Researcher: The target is an M67 family peptidase from Candidatus Marinimicrobia.

Target sequence: MLTLNNDTSKSMQEHALATFPEECCGFLFGSFEDDKVSVEDVNIVENNHPDQKARRFLISPEDYMKAEKYADENGLTLVGVYHSHPNHPAMPSETDRLAAMPGFTYIIHSIMDGEPADVTAWELEEDRSKFRAVEIVNNEE

Starting minibinder: QNKNIKKIGELEDGKAEFFLVRDKKGKRFRLVLIVKGEVRLLQVKEKDIEKKKKQFEKEALEILKEN

Predicted complex (target, then binder):
Amino acid sequence: MLTLNNDTSKSMQEHALATFPEECCGFLFGSFEDDKVSVEDVNIVENNHPDQKARRFLISPEDYMKAEKYADENGLTLVGVYHSHPNHPAMPSETDRLAAMPGFTYIIHSIMDGEPADVTAWELEEDRSKFRAVEIVNNEE
Amino acid sequence: QNKNIKKIGELEDGKAEFFLVRDKKGKRFRLVLIVKGEVRLLQVKEKDIEKKKKQFEKEALEILKEN
Repeated sequence: MLTLNNDTSKSMQEHALATFPEECCGFLFGSFEDDKVSVEDVNIVENNHPDQKARRFLISPEDYMKAEKYADENGLTLVGVYHSHPNHPAMPSETDRLAAMPGFTYIIHSIMDGEPADVTAWELEEDRSKFRAVEIVNNEE
Repeated sequence: QNKNIKKIGELEDGKAEFFLVRDKKGKRFRLVLIVKGEVRLLQVKEKDIEKKKKQFEKEALEILKEN
């Protein structure tokens, strides 16, 4: 189970809309509590990926280490990544699977024809074979 | 005090770097491998850190050989 608040949900949606029809991405910050993930903050990541035809969501070492430093400085844990699927369903692709890391939660925002669509959450199996769906619960703020 | 992330090793003059990250509650550990511009992660229990680090070192050596 993954919990979001309205501010983080809105921030991710606005980012995904602003970058349409390109993919956007960012980091999720919060905490782990038993088998639950709580998202309390998000940060935008600039996408400087060199292969634009097969645009991949790759976390550069520099961006990763900046995110870990940010989490540490703010008393948070880096819990995952979000990205958008412009004109595609909110389902993980083969490219998503290849880029994903076990232990992170992945949020996908589908934007269809410039309009918000489904939002889903996923965790990669430890053998990297497939994603499993994670229930999203939105908390009011 | 900022002690949630520490470098715990490297291979081939920094071509592969290893880090240990503790979550804010100190209950979970994440072993991190940075090699050839990629990041790889493994959730670990404290007791398994050294065993899993050895596994990541072998993986890093294989990645560095692939060219």

Modeller: All structures and binding effects here come from computation, not measurement.

Researcher: The first round makes K24E, R28K and E38K in the binder. K24 forms a salt bridge with target E40 and contacts G75 and T77, R28 meets target F32 and D34, and E38 grazes target P61. What happens?

Modeller: The modelled interface deteriorates sharply. The binder cannot be placed reliably, so no contacts explain the result, and the starting design stays.

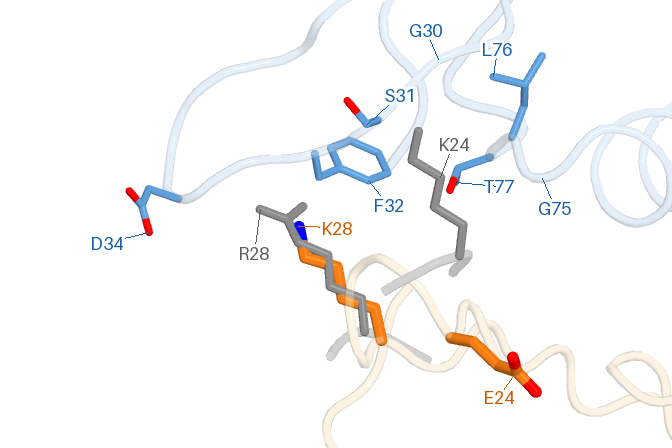
K24E and R28K near target F32, D34, G75 and T77, with old side chains gray, new ones orange and target residues blue. Throughout, dashed lines are the polar contacts of just the one model drawn; the description keeps to bonds found in a majority of the models.

Researcher: What about Q43P? That glutamine, in the binder's fourth strand, rests on target G103.

Modeller: The modelled interface improves, and Q43P carries forward. The proline lies against target P102, where its compact nonpolar ring may fit better than a flexible amide.

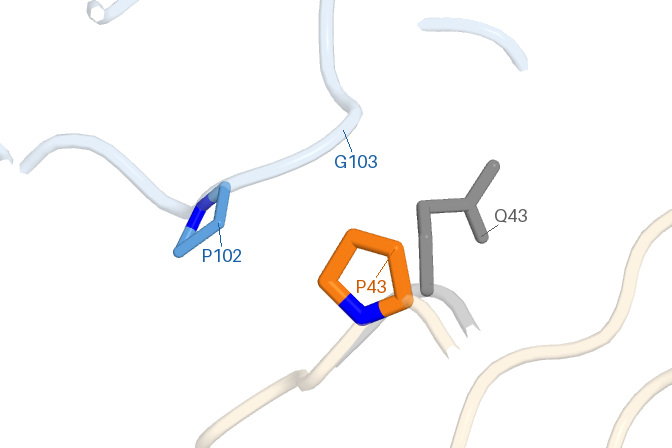
Q43P beside target P102 and G103.

Researcher: Next come N4H, K24L and E38K. N4 hydrogen-bonds to target D72, K24 meets target E40 and G75 to T77, and E38 skims target P61.

Modeller: Against the best design so far, the modelled interface deteriorates. H4 still bonds to target D72 and K38 stays marginal, but L24 finds no stable partner. Losing that loop contact may be the cost, though no substitution is isolated.

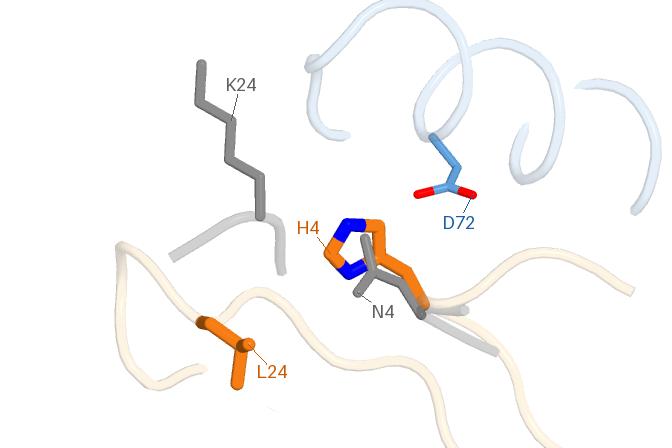
K24L and N4H with target D72, the old binder overlaid on the new pose.

Researcher: And R28K with P43L? The old residues lean on target F32 and P102, respectively.

Modeller: There is a large deterioration. K28 holds no lasting contact, and L43 only brushes target P102 and G103, so two separate footholds seem to loosen together.

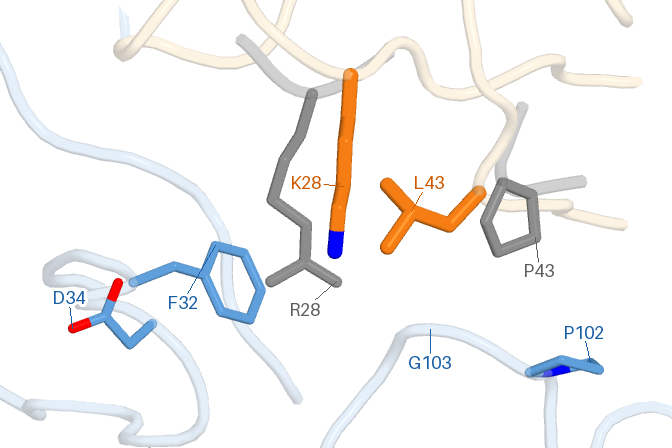
R28K and P43L near target F32, D34, P102 and G103.

Researcher: V32T alters a third-strand valine that sits against target Y64. How does it fare?

Modeller: The modelled interface is essentially unchanged, so valine stays. Threonine, similar in shape, keeps the packing and adds a hydrogen bond to target Y64, which perhaps only repays the cost of burying a hydroxyl.

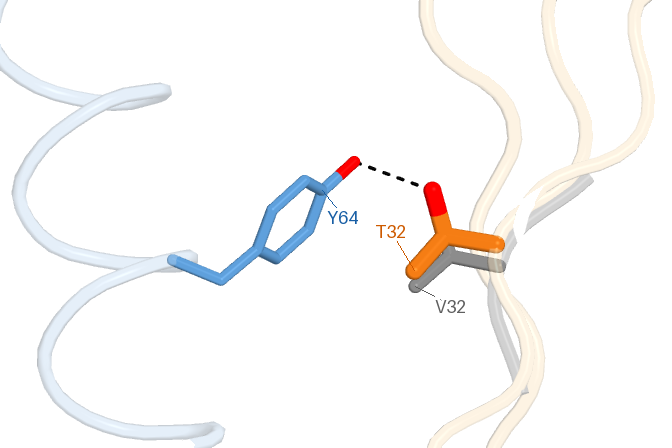
V32T beside target Y64.

Researcher: Now N2L, I5M and I34F. Loop residue N2 hardly reaches target D72. On the strands, I5 touches target M65 and E68, and I34 touches target P61 and M65.

Modeller: The modelled interface improves, and all three join P43 in the best design so far. L2 lies on target K69 and D72, while M5 and F34 each add target Y64 to their predecessors' contacts. Fuller nonpolar coverage of this helix probably helps, but the credit cannot be divided.

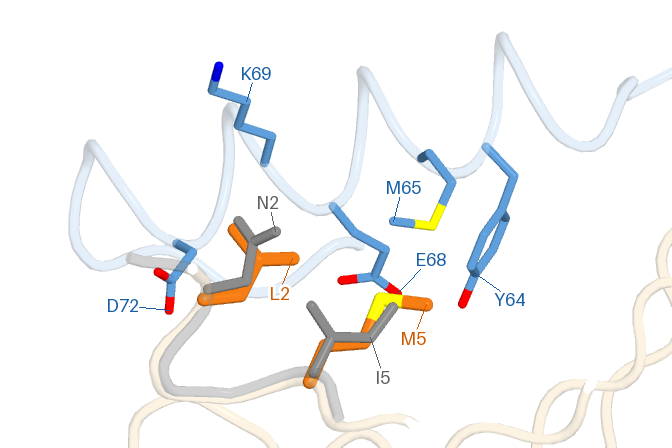
I5M and N2L along target Y64, M65, E68, K69 and D72.

Researcher: What does F34R do, given that the ring covers target P61, Y64 and M65?

Modeller: It makes the modelled interface deteriorate severely. Arginine merely grazes target E62 and M65, and binder M5 loses target Y64. A charged group seems ill suited to this hydrophobic patch.

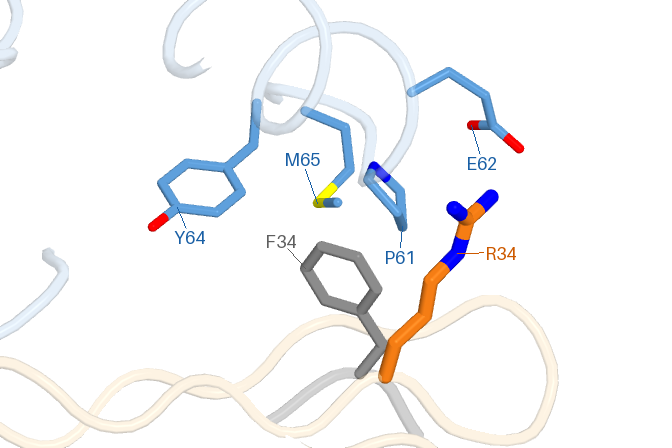
F34R near target P61, E62, Y64 and M65.

Researcher: Consider V21A, V39I and R40Y. V21, in the second strand, touches target E68. In the fourth, V39 meets target I59, S60, P61 and Y64, and R40 skims target M101.

Modeller: The modelled interface deteriorates greatly, with no dependable pose. Lost packing at binder position 21 or crowding at 39 is conceivable, but there are no contacts to judge by.

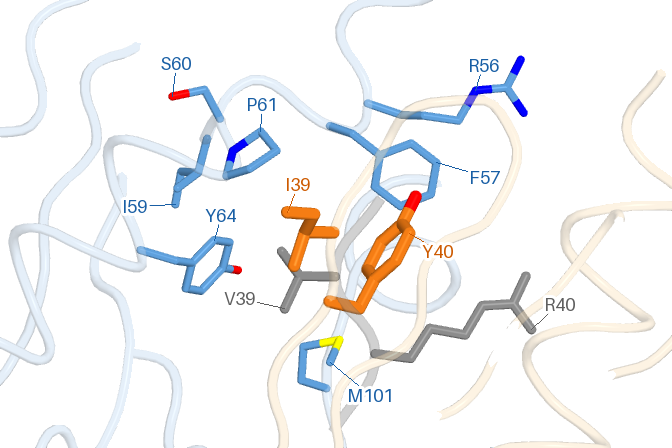
V39I and R40Y near target I59, S60, P61, Y64 and M101.

Researcher: And N4K alone? This loop asparagine hydrogen-bonds to target D72 through both backbone and side chain.

Modeller: The modelled interface deteriorates. Lysine rests against target D72 and bonds to the backbone of target L76 instead, while binder L2, M5 and R30 each lose some packing. An opposite charge apparently cannot replace the original bonding geometry.

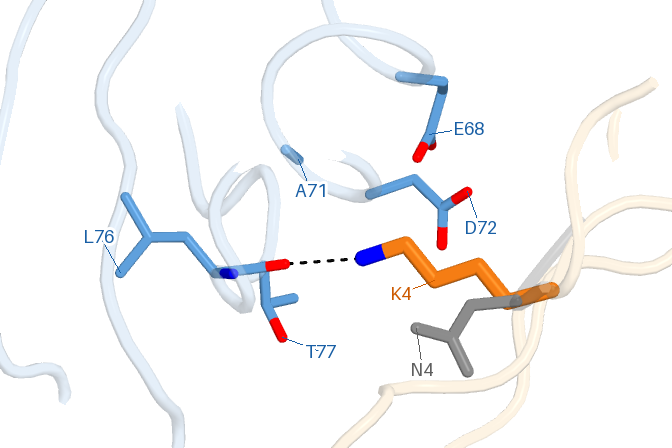
N4K among target E68, D72 and L76.

Researcher: R30Q changes a third-strand arginine that bonds to the backbone of target L78 and lies on target F104. What follows?

Modeller: A steep deterioration of the modelled interface. The binder adopts a different pose, with Q30 against target P102. Arginine's reach and charge may help set the binder's orientation.

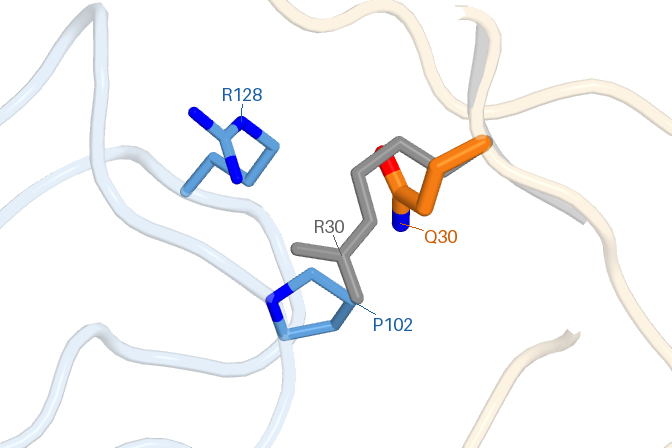
R30Q with target P102 and R128, the old binder overlaid on the new pose.

Researcher: How about L2K with K25A? L2 covers target K69 and D72, and K25 forms a salt bridge with target E33.

Modeller: The modelled interface deteriorates heavily. K2 scarcely reaches target D72, and binder K3 and N4 lose hydrogen bonds to it. A25 gives up the salt bridge and just brushes target F32. Either loop could be responsible.

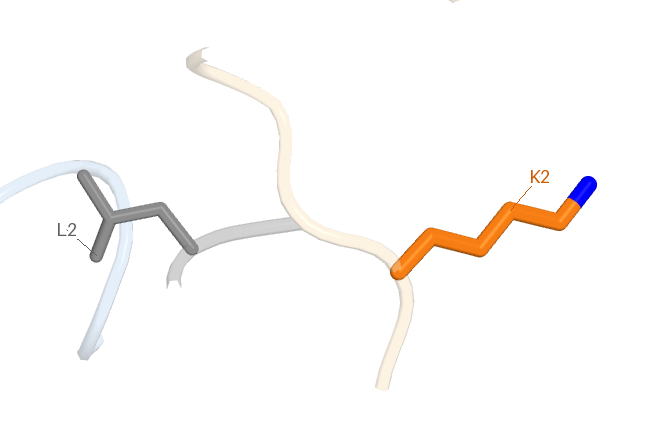
L2K with the old binder overlaid on the new pose and no target residue near enough to draw.

Researcher: This round pairs M5I with L41N. M5 contacts target Y64, M65 and E68, while fourth-strand L41 contacts target Y64, M101 and F104.

Modeller: Together they cause a large deterioration. Both new residues lose target Y64 while keeping their other partners, which suggests that covering this tyrosine matters.

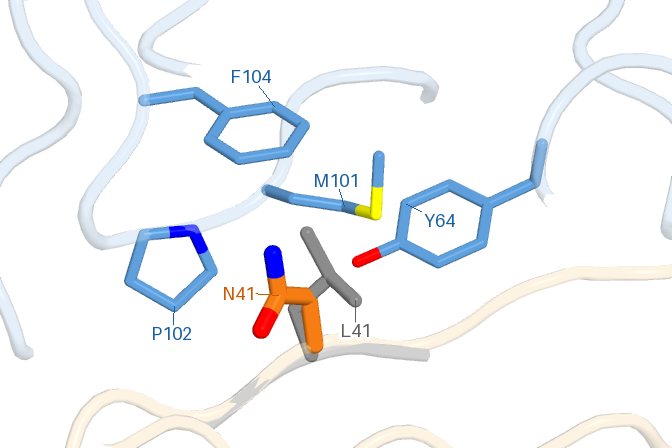
L41N among target Y64, M101, P102 and F104.

Researcher: What about L41Q alone, starting from those same leucine contacts?

Modeller: The modelled interface holds level, and leucine stays. Glutamine keeps target M101 and F104 and hydrogen-bonds to target Y64 and the P102 backbone. A polar group seems acceptable here when it finds partners.

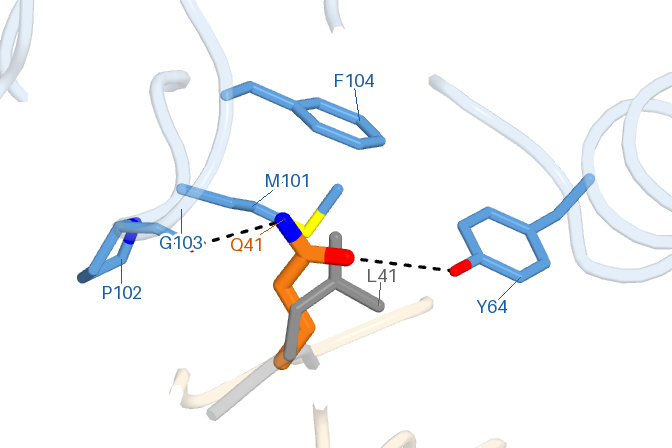
L41Q among target Y64, M101, P102 and F104.

Researcher: And R28W, at the loop arginine resting on target F32?

Modeller: Here the modelled interface deteriorates. Tryptophan touches target F32 and T77, but binder D23 loses T77, and binder L2 and K3 lose contacts with target D72. The bulky ring may nudge the binder out of place.

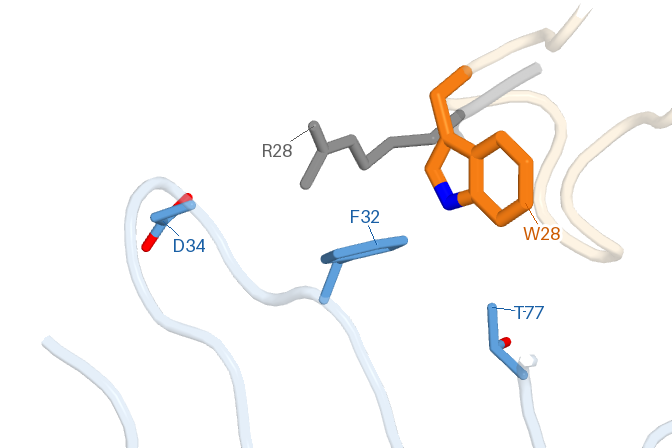
R28W near target F32, D34 and T77.

Researcher: Next are K24E and L41V. K24 pairs with target E40, touches S31, G75 and L76, and bonds through its backbone to T77. L41 sits on target Y64, M101 and F104.

Modeller: The modelled interface improves, and both carry forward. E24 trades the salt bridge for another hydrogen bond to target T77, while V41 keeps target Y64 and M101. That bond or valine's preference for strands could contribute. K24E also appeared in the first round, so its effect may depend on the substitutions around it.

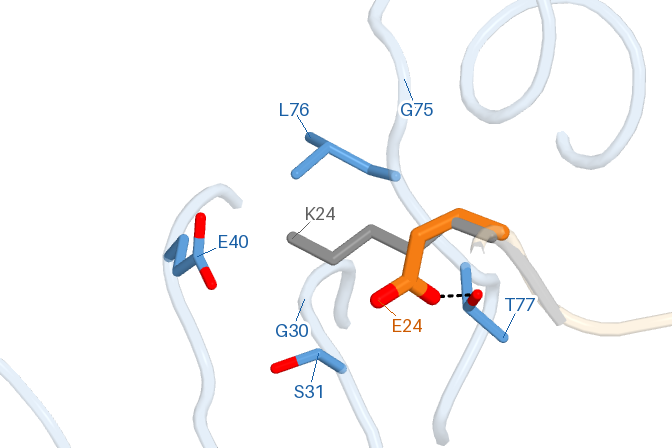
K24E near target S31, E40, G75, L76 and T77.

Researcher: What of E38W with V39M? E38 only grazes target P61, and V39 lies on target P61 and Y64.

Modeller: With this pair, the modelled interface deteriorates. Neither larger side chain gains a partner, and binder M5 loses target Y64. The contacts explain little beyond that.

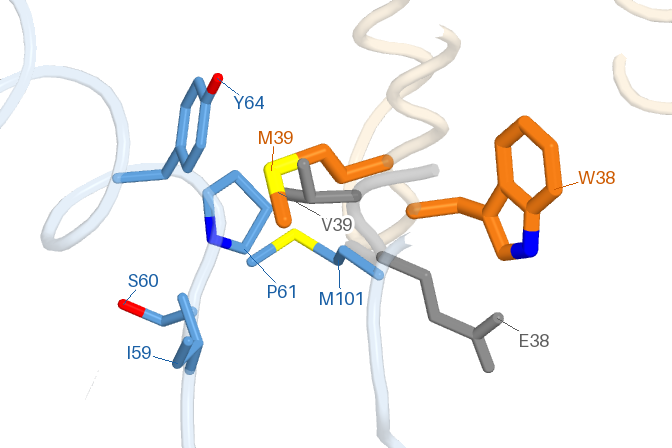
V39M and E38W near target S60, P61, Y64 and M101.

Researcher: And L2K with K3I? L2 rests on target K69 and D72, and the backbone of K3 bonds to that same aspartate.

Modeller: The modelled interface deteriorates sharply. K2 and I3 barely reach the target helix, and binder N4 loses its backbone bond to D72. Both rounds containing L2K loosen this end, possibly through repulsion from target K69, although neither isolates it.

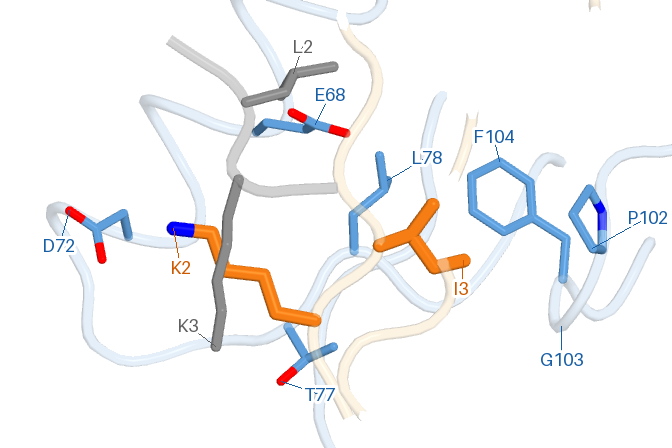
L2K and K3I with target residues including E68 and D72, the old binder overlaid on the new pose.

Researcher: F34L replaces the ring lying on target P61, Y64 and M65. What is the effect?

Modeller: The modelled interface stays about the same, so phenylalanine remains. Leucine keeps target P61 and M65 but not Y64. Set beside F34R, this suggests that nonpolar character matters more here than aromaticity.

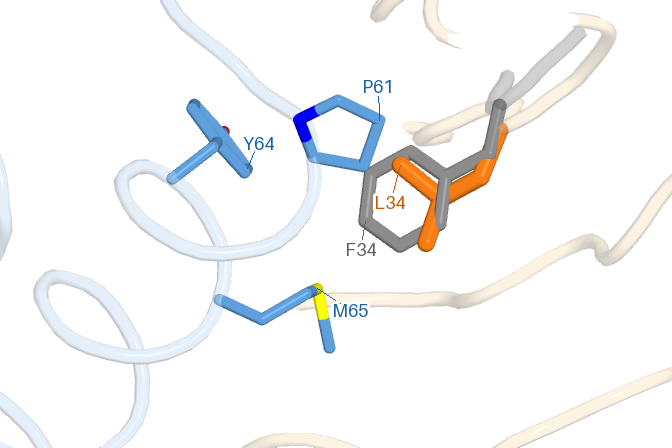
F34L beside target P61, Y64 and M65.

Researcher: Which design is best overall?

Modeller: The one carrying N2L, I5M, K24E, I34F, L41V and Q43P. Its modelled interface improves greatly on the start and is predicted with confidence.

Final sequence: QLKNMKKIGELEDGKAEFFLVRDEKGKRFRLVLFVKGEVRVLPVKEKDIEKKKKQFEKEALEILKEN

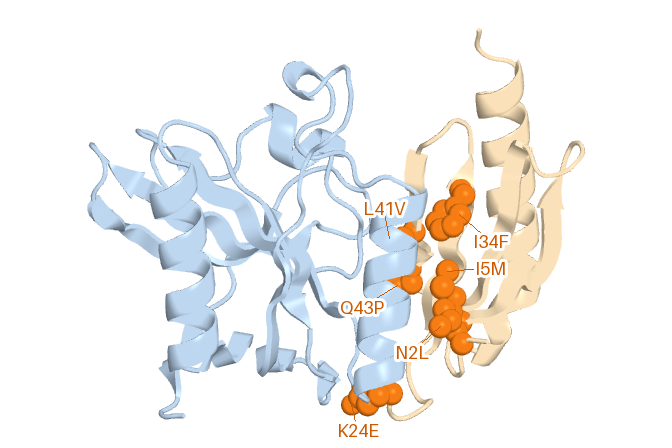
The final complex, with the target pale blue, the binder pale orange and substituted side chains as orange spheres.

Researcher: What does this target want from a binder?

Modeller: The predictions favor nonpolar coverage of target P61, Y64 and M65, supplied by binder M5, V32, F34, V39 and V41. Leucine at 34 is tolerated, as are threonine at 32 and glutamine at 41, which both hydrogen-bond to target Y64.

Around that core, they favor binder R30 reaching target E68, L78 and F104, proline at 43 against target P102, and leucine at 2 on target K69 and D72, with the backbone of binder K3 and N4 bonding to D72. In the binder's other contact loop, E24 bonds to target T77, K25 pairs with target E33, and R28 rests on target F32.

They disfavor arginine at binder position 34, glutamine at 30, lysine at 4 and tryptophan at 28. Lysine at 2 and extra bulk at 39 also look unfavorable, though that evidence comes only from combined substitutions.